# Mutating a nanobody against a DUF465 protein

The nanobody covers a helical surface of a DUF465 domain-containing protein from Pseudomonadota, where charged side chains mix with hydrophobic ones, along with the protein's isoleucine-rich C-terminal tail.

Target sequence: MTEEEMRKRLEALRLEHRDLDVAIDALSANGVADQLQVARLKKRKLLLRDQISMLEDYLIPDIIA

Starting nanobody: EVQLVESGGGLVQPGGSLRLSCAASGRISRIGAMAWYRQAPGKGRELVAGIDIDGDTLYADSVKGRFTISRDNAKNTLYLQMNSLRPEDTAVYYCAAAKISSLARILRSESYVSYWGQGTLVTVSS

Modelled complex:
């Protein structure tokens, strides 16, 4: 995977993470949300966070530079 | 590009409150952690508060218990609620965003910040 491909992947993962964050907040505010559905979304969000962290570690010199 | 625009600064008496807002626009997919910095006259810029991608927060010791950072990802907006303001809080407050998700690196150096707002002046004076 090229460096440019990794940057594009990182941006896609961050967007999905933000979208899940918004969805989880909206479902939680409803008060009648399915707790299992919210838990599954939270697990997906954590998996995305792990992938984001791994890519950031590889890319840190380019991100800062 | 990412643009950050602060608002909510002004003149307030000691003990008063202000709420700062920072609207993010443009390519927000590049944003990881966000923070507020401040620069008092004649001093260097210092971290006030940060929030990471998971929503975990960090505060400078001088503002703990008085300031609250928060974020609304649906509106792409960062907030700083400032209560119990003191004259030493007088500064230009800057919204900051990093391409990295971790606050630990931003705490060590502002060189990790990729995007800065123009700043909003907060003056605390009787």
């Amino acid at each position: 995977m090229t460096e440019e491909e990794m940057r594009k992947r990182l941006e896609a993962l961050r967007l999905e993470h933000r979208d899940l964050d918004v969805a989880i907040d909206a479902l939680s505010a409803n008060g009648v949300a399915d707790q299992l559905q919210v838990a599954r979304l939270k697990k997906r969000k954590l998996l995305l966070r792990d992938q984001i962290s791994m890519l950031e570690d590889y890319l840190i010199p380019d991100i800062i530079a | 590009e990412v643009q950050l625009v602060e608002s909510g600064g002004g003149l307030v008496q000691p003990g008063g409150s202000l709420r700062l807002s920072c609207a993010a626009s443009g390519r927000i997919s590049r944003i990881g952690a966000m923070a507020w910095y401040r620069q008092a006259p004649g001093k260097g810029r210092e971290l006030v508060a940060g929030i990471d991608i998971d929503g975990d927060t960090l505060y400078a010791d001088s503002v703990k218990g008085r300031f609250t950072i928060s974020r609304d990802n649906a509106k792409n907006t960062l907030y700083l609620q400032m209560n119990s303001l003191r004259p030493e809080d007088t500064a230009v407050y800057y919204c900051a965003a990093a391409k990295i998700s971790s606050l630990a690196r931003i705490l060590r150096s502002e060189s990790y910040v990729s995007y800065w707002g123009q700043g909003t002046l907060v003056t605390v004076s009787s």

All structures and outcomes here are computed predictions, so real binding may differ. Numbering runs sequentially along each chain, following no antibody scheme. Each mutant is made from and compared with the template, the best nanobody so far.

## D54E + I100T

What happens when Asp54 in CDR2, salt-bridged to target Arg49, becomes glutamate, and Ile100 in CDR3, resting on target Ile63, becomes threonine?

Predicted binding is improved, and this mutant becomes the template. Glu54 still lies against Arg49 but trades the salt bridge for a hydrogen bond to target His17, perhaps through its longer reach. Thr100 makes little contact, while binder Arg105 gains a salt bridge to target Asp62. Either mutation could be responsible.

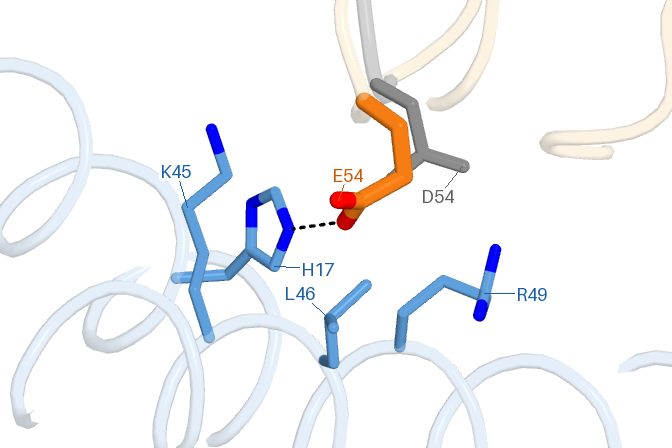
D54E, with the old side chain gray, the new one orange, and target His17, Lys45, Leu46 and Arg49 blue. Here and below, any dashes link polar atoms that lie close in one sampled model; the text follows the consensus of the predictions, so the two can differ.

## K99N

Lys99 in CDR3 makes a backbone hydrogen bond to target Arg14. How does asparagine fare there?

It is predicted to be advantageous and is kept. Asn99 retains the bond and meets target Ile60, while binder Arg108 and Tyr112 gain bonds to target Asp62. Removing a positive charge near Arg14 may help the loop settle.

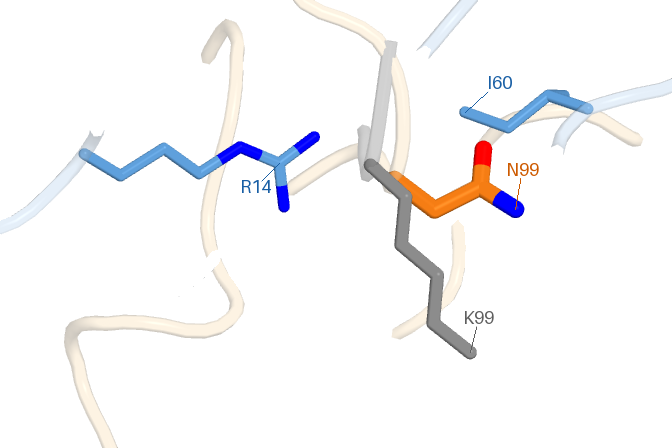
K99N beside target Arg14 and Ile60.

## I31N + R105L

Ile31 in CDR1 grazes target Arg14, while Arg105 in CDR3 bonds to target Asp57, Asp62 and the Ile60 backbone. What if they become asparagine and leucine?

Predicted affinity is far lower, and the model cannot place the mutant reliably. Leucine cannot replace arginine's salt bridges, a likely cause, though I31N may contribute.

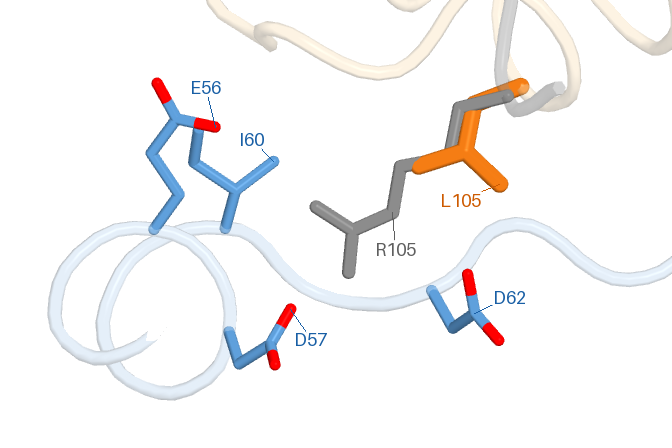
R105L overlaid on the template's pose, near target Asp57, Ile60 and Asp62.

## R30S + S101T

Arg30 in CDR1 forms a salt bridge with target Glu11, and Ser101 in CDR3 hydrogen-bonds to target Glu56. What do serine and threonine, respectively, do here?

Predicted binding is reduced, so the template stands. Thr101 keeps the bonds to Glu56 and adds packing, whereas Ser30 retains only a backbone bond to target Arg14. The lost salt bridge is the likelier cost.

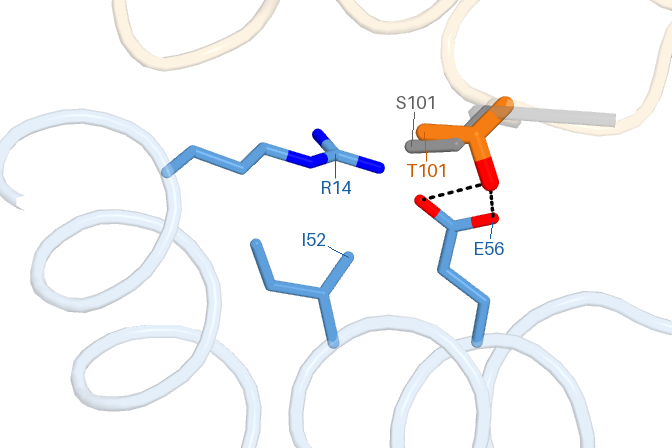
S101T among target Arg14, Ile52 and Glu56.

## S101T + R108F

What if the same threonine at target Glu56 comes with phenylalanine in place of CDR3's Arg108, a salt-bridge partner of target Asp62?

This mutant is much less likely to bind, by the model, and has no dependable pose. Losing the charge pair may explain it, though the two mutations are not separated here.

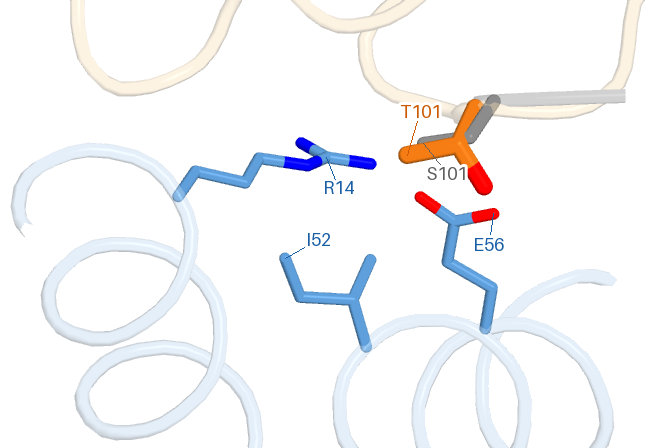
S101T superimposed on the template's pose, with target Arg14, Ile52 and Glu56.

## R108F

What does phenylalanine do alone, replacing the binder arginine that pairs with target Asp62?

It is predicted to be severely damaging, leaving the binding position uncertain. R108F thus suffices for a loss like the previous one, suggesting that this template needs positive charge near the target's tail.

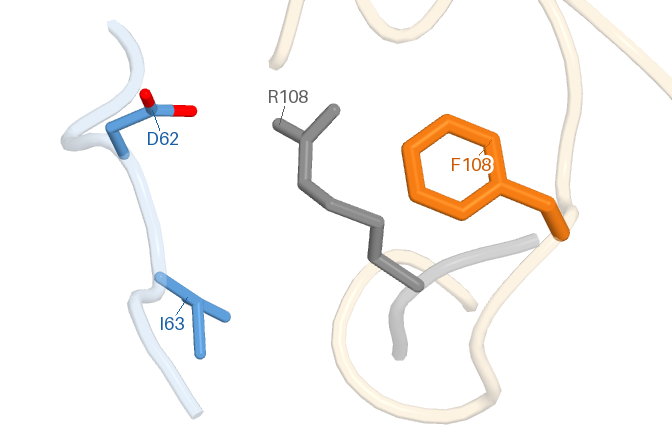
R108F on the template's pose, beside target Asp62 and Ile63.

## R108F + S111K

Suppose R108F again removes the bridge to target Asp62, while CDR3's Ser111, which brushes target Ile63, becomes lysine?

Predicted affinity is again far lower, and no clear complex emerges. Lysine restores the net charge, but apparently cannot substitute from this position.

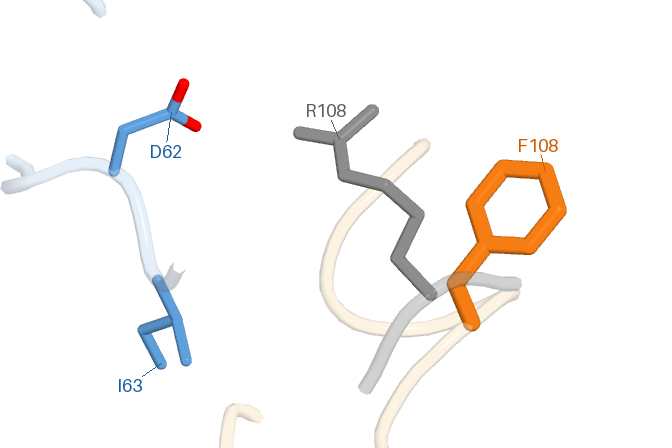
R108F overlaid on the template's pose, near target Asp62 and Ile63.

## S111K

How does lysine alone compare with binder Ser111 and its faint contact with target Ile63?

Predicted binding is essentially unchanged, and the template stays. Lys111 lies against Ile63, probably using its hydrocarbon stem, for no evident gain.

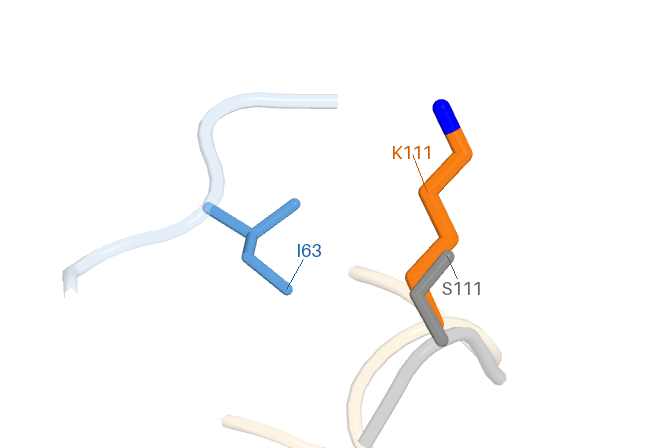
S111K next to target Ile63.

## I53T

Ile53 in CDR2 nestles against target His17 and Ile52. What follows from threonine there?

Predicted binding is sharply reduced, with no trustworthy placement. Threonine is also branched, but smaller and polar, so this patch probably calls for hydrophobic bulk.

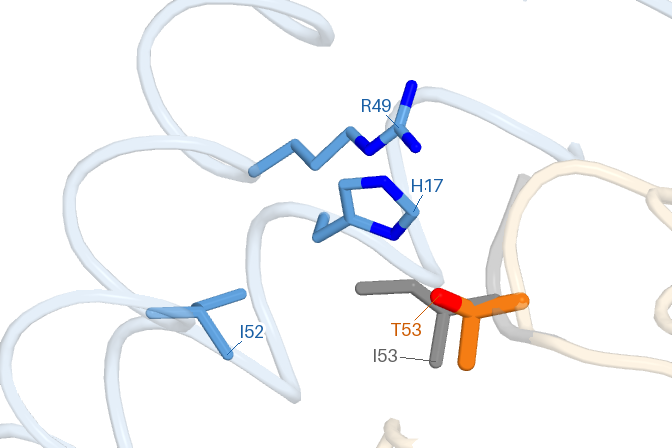
I53T with target His17, Arg49 and Ile52.

## T100N

Binder Thr100 only skims target Arg14, Glu56 and Ile60. What about asparagine?

The mutation is predicted to be very damaging, and the model finds no convincing pose. Such sparse contacts do not explain this; threonine's branching may support the loop's shape.

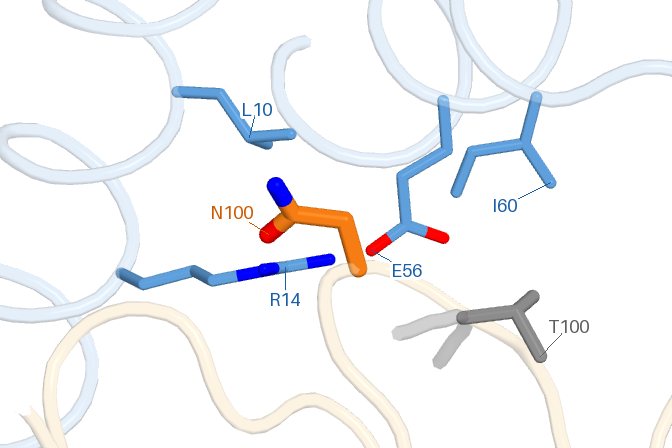
T100N on the template's pose, amid target Arg14, Glu56 and Ile60.

## R27W + R105K + S111N + Y112R

Binder Arg27 pairs with target Glu11, and binder Arg105 with target Asp57 and Asp62. In CDR3, Ser111 grazes target Ile63, while Tyr112 covers target Ile60 and Ile63. What if they become tryptophan, lysine, asparagine and arginine, in that order?

The model rates binding as far less likely and settles on no firm arrangement. Losing both a salt bridge and aromatic packing could explain it, but no single mutation can be blamed.

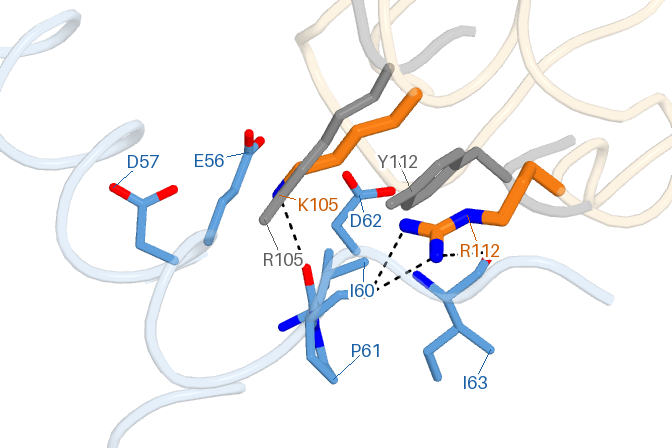
Y112R and R105K near target Asp57, Ile60, Asp62 and Ile63.

## G55S + S101T + S111K + S114A

Binder Gly55 and Ser114 have no lasting target contact. What if they become serine and alanine, alongside S101T at target Glu56 and S111K near target Ile63?

Predicted affinity is higher, and all four mutations enter the template. Thr101 presses against Glu56 and Lys111 against Ile63. Binder Thr100 gains a hydrogen bond to target Glu56 and binder Glu54 a salt bridge to target Lys45, although binder Arg105 releases target Asp57. A closer fit around Glu56 may help, but the credit belongs to the set.

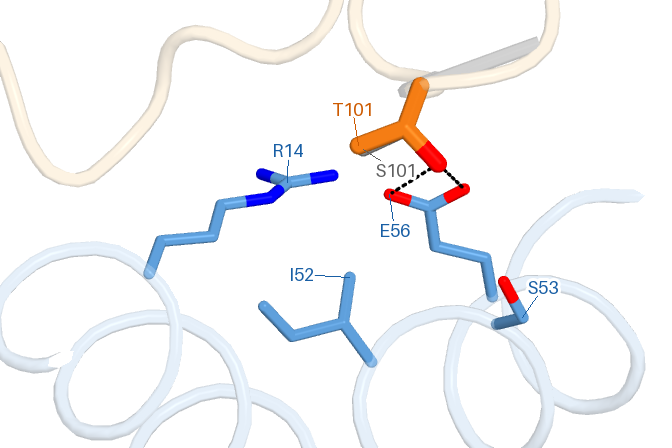
S101T surrounded by target Arg14, Ile52, Ser53 and Glu56.

## E54D + N99R + K111A

The binder's Glu54 touches target His17, Lys45 and Arg49, its Asn99 target Arg14 and Ile60, and its Lys111 target Ile63. How do aspartate, arginine and alanine compare?

Together they are predicted to be highly damaging. Asp54 bridges to Arg49 instead of Lys45, Arg99 loses Ile60, and Ala111 still reaches Ile63. Positive charge returning beside target Arg14 is a plausible cause, consistent with K99N.

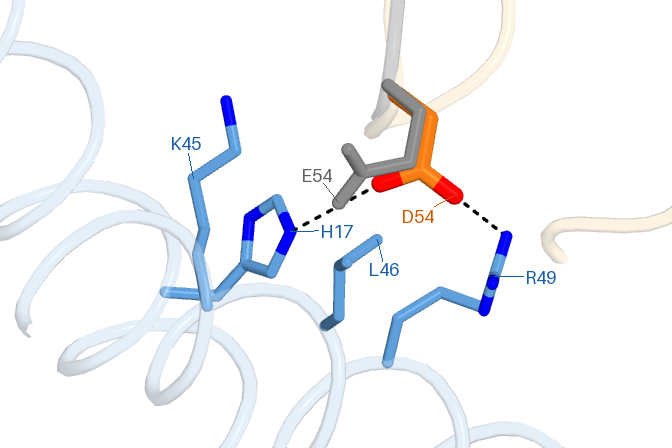
E54D facing target His17, Lys45, Leu46 and Arg49.

## R30S + R108F

What comes of putting serine and phenylalanine in place of binder Arg30 and Arg108, the partners of target Glu11 and Asp62?

Predicted binding is greatly reduced, and the pose is unresolved. Removing salt bridges at two separate parts of the site is the probable reason.

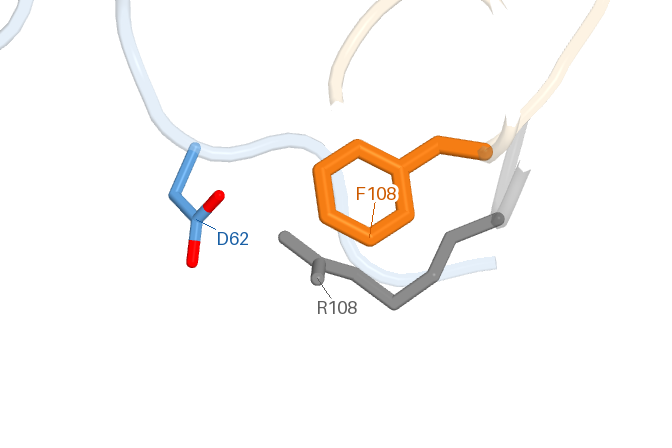
R108F superimposed on the template's pose, by target Asp62.

## A104R + L107R + R108F

Ala104 and Leu107 in CDR3 make no persistent target contact. What if both become arginine while Arg108, paired with target Asp62, becomes phenylalanine?

This mutant is more likely to bind, by the model, and becomes the template. Phe108 now rests on target Ile64 and Ala65. Neither new arginine holds a steady contact, but they may replace the lost charge or reshape the loop, making room for a ring that fares poorly without them.

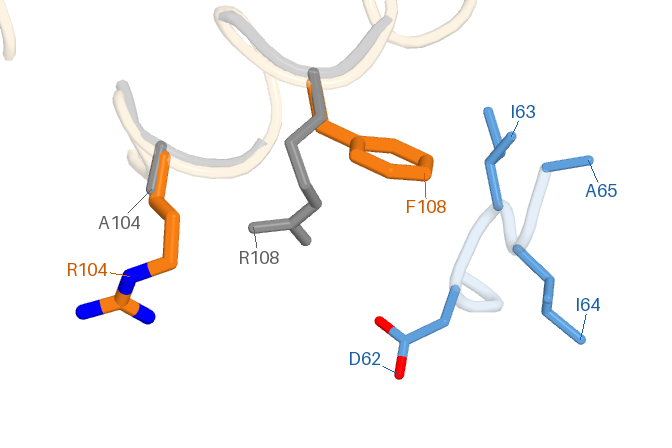
R108F and A104R with target Asp62, Ile63, Ile64 and Ala65.

## R30G + N99S + Y112F

The binder's Arg30 pairs with target Glu11, its Asn99 touches target Ile60, and its Tyr112 hydrogen-bonds to the backbone of target Ile63. What do glycine, serine and phenylalanine bring?

Predicted affinity is much lower. All three of those contacts disappear, although Phe112 lies against target Ile60 and Ile64. The backbone bonds to target Arg14 survive, suggesting that they cannot make up for the missing side-chain contacts.

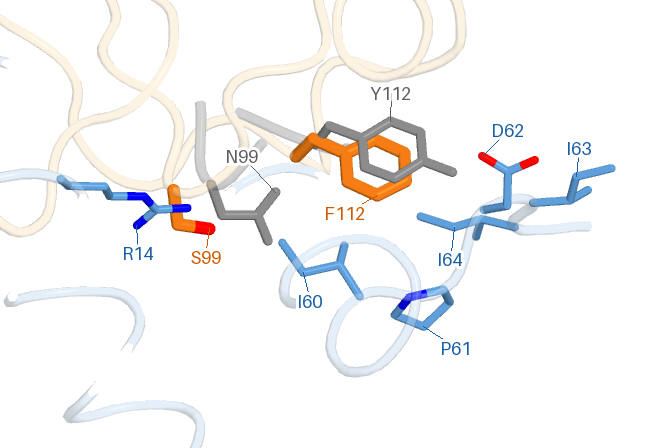
Y112F and N99S near target Arg14, Ile60, Ile63 and Ile64.

## I28E + R30S + G32D + S102G

In CDR1, Ile28 leans on target Arg18, Arg30 pairs with target Glu11, and Gly32 skims target Arg14; CDR3's Ser102 brushes target Glu56. What if they become glutamate, serine, aspartate and glycine?

The combination is predicted to be strongly damaging, with no reliable pose. The new acids might suit the target's arginines, but lost packing, a lost salt bridge and altered loop flexibility probably outweigh that.

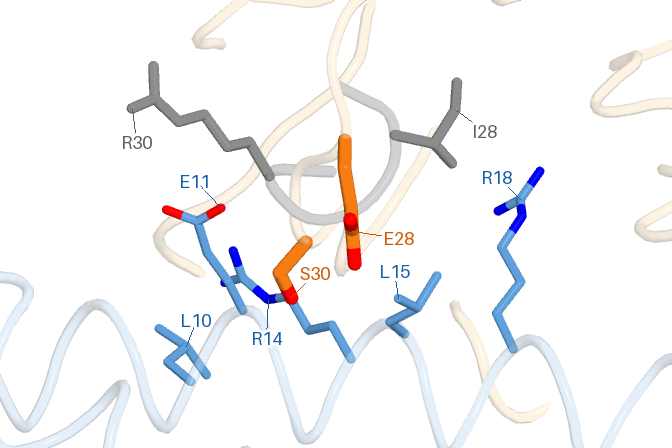
R30S and I28E on the template's pose, near target Glu11, Arg14 and Arg18.

## What does this target want from a binder?

The best design is the A104R + L107R + R108F mutant, which also inherits D54E + G55S + K99N + I100T + S101T + S111K + S114A. Its predicted binding is greatly improved over the start.

Final sequence: EVQLVESGGGLVQPGGSLRLSCAASGRISRIGAMAWYRQAPGKGRELVAGIDIESDTLYADSVKGRFTISRDNAKNTLYLQMNSLRPEDTAVYYCAAANTTSLRRIRFSEKYVAYWGQGTLVTVSS

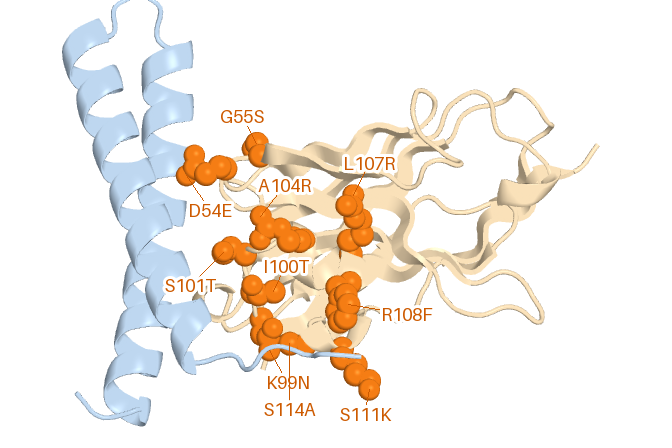
The final complex, with the target pale blue, the binder pale orange and mutated side chains as orange spheres.

Along the helices, the predictions favor binder arginines at 27 and 30 facing target Glu11, a hydrophobic residue at 53 against target His17, and glutamate at 54 reaching target Lys45. Binder Ile28 and framework Asn73, Ala74 and Asn76 cover target Arg18, Asp21 and Val22, though none is tested alone.

In CDR3, they favor neutral asparagine at 99 by target Arg14, threonines at 100 and 101 bonding to target Glu56, arginine at 105 for target Asp62, and tyrosine at 112 on the hydrophobic tail. Several of these preferences rest on combined mutations. The clearest things to avoid, by the model, are threonine at 53, asparagine at 100, and phenylalanine at 108 without the accompanying arginines at 104 and 107.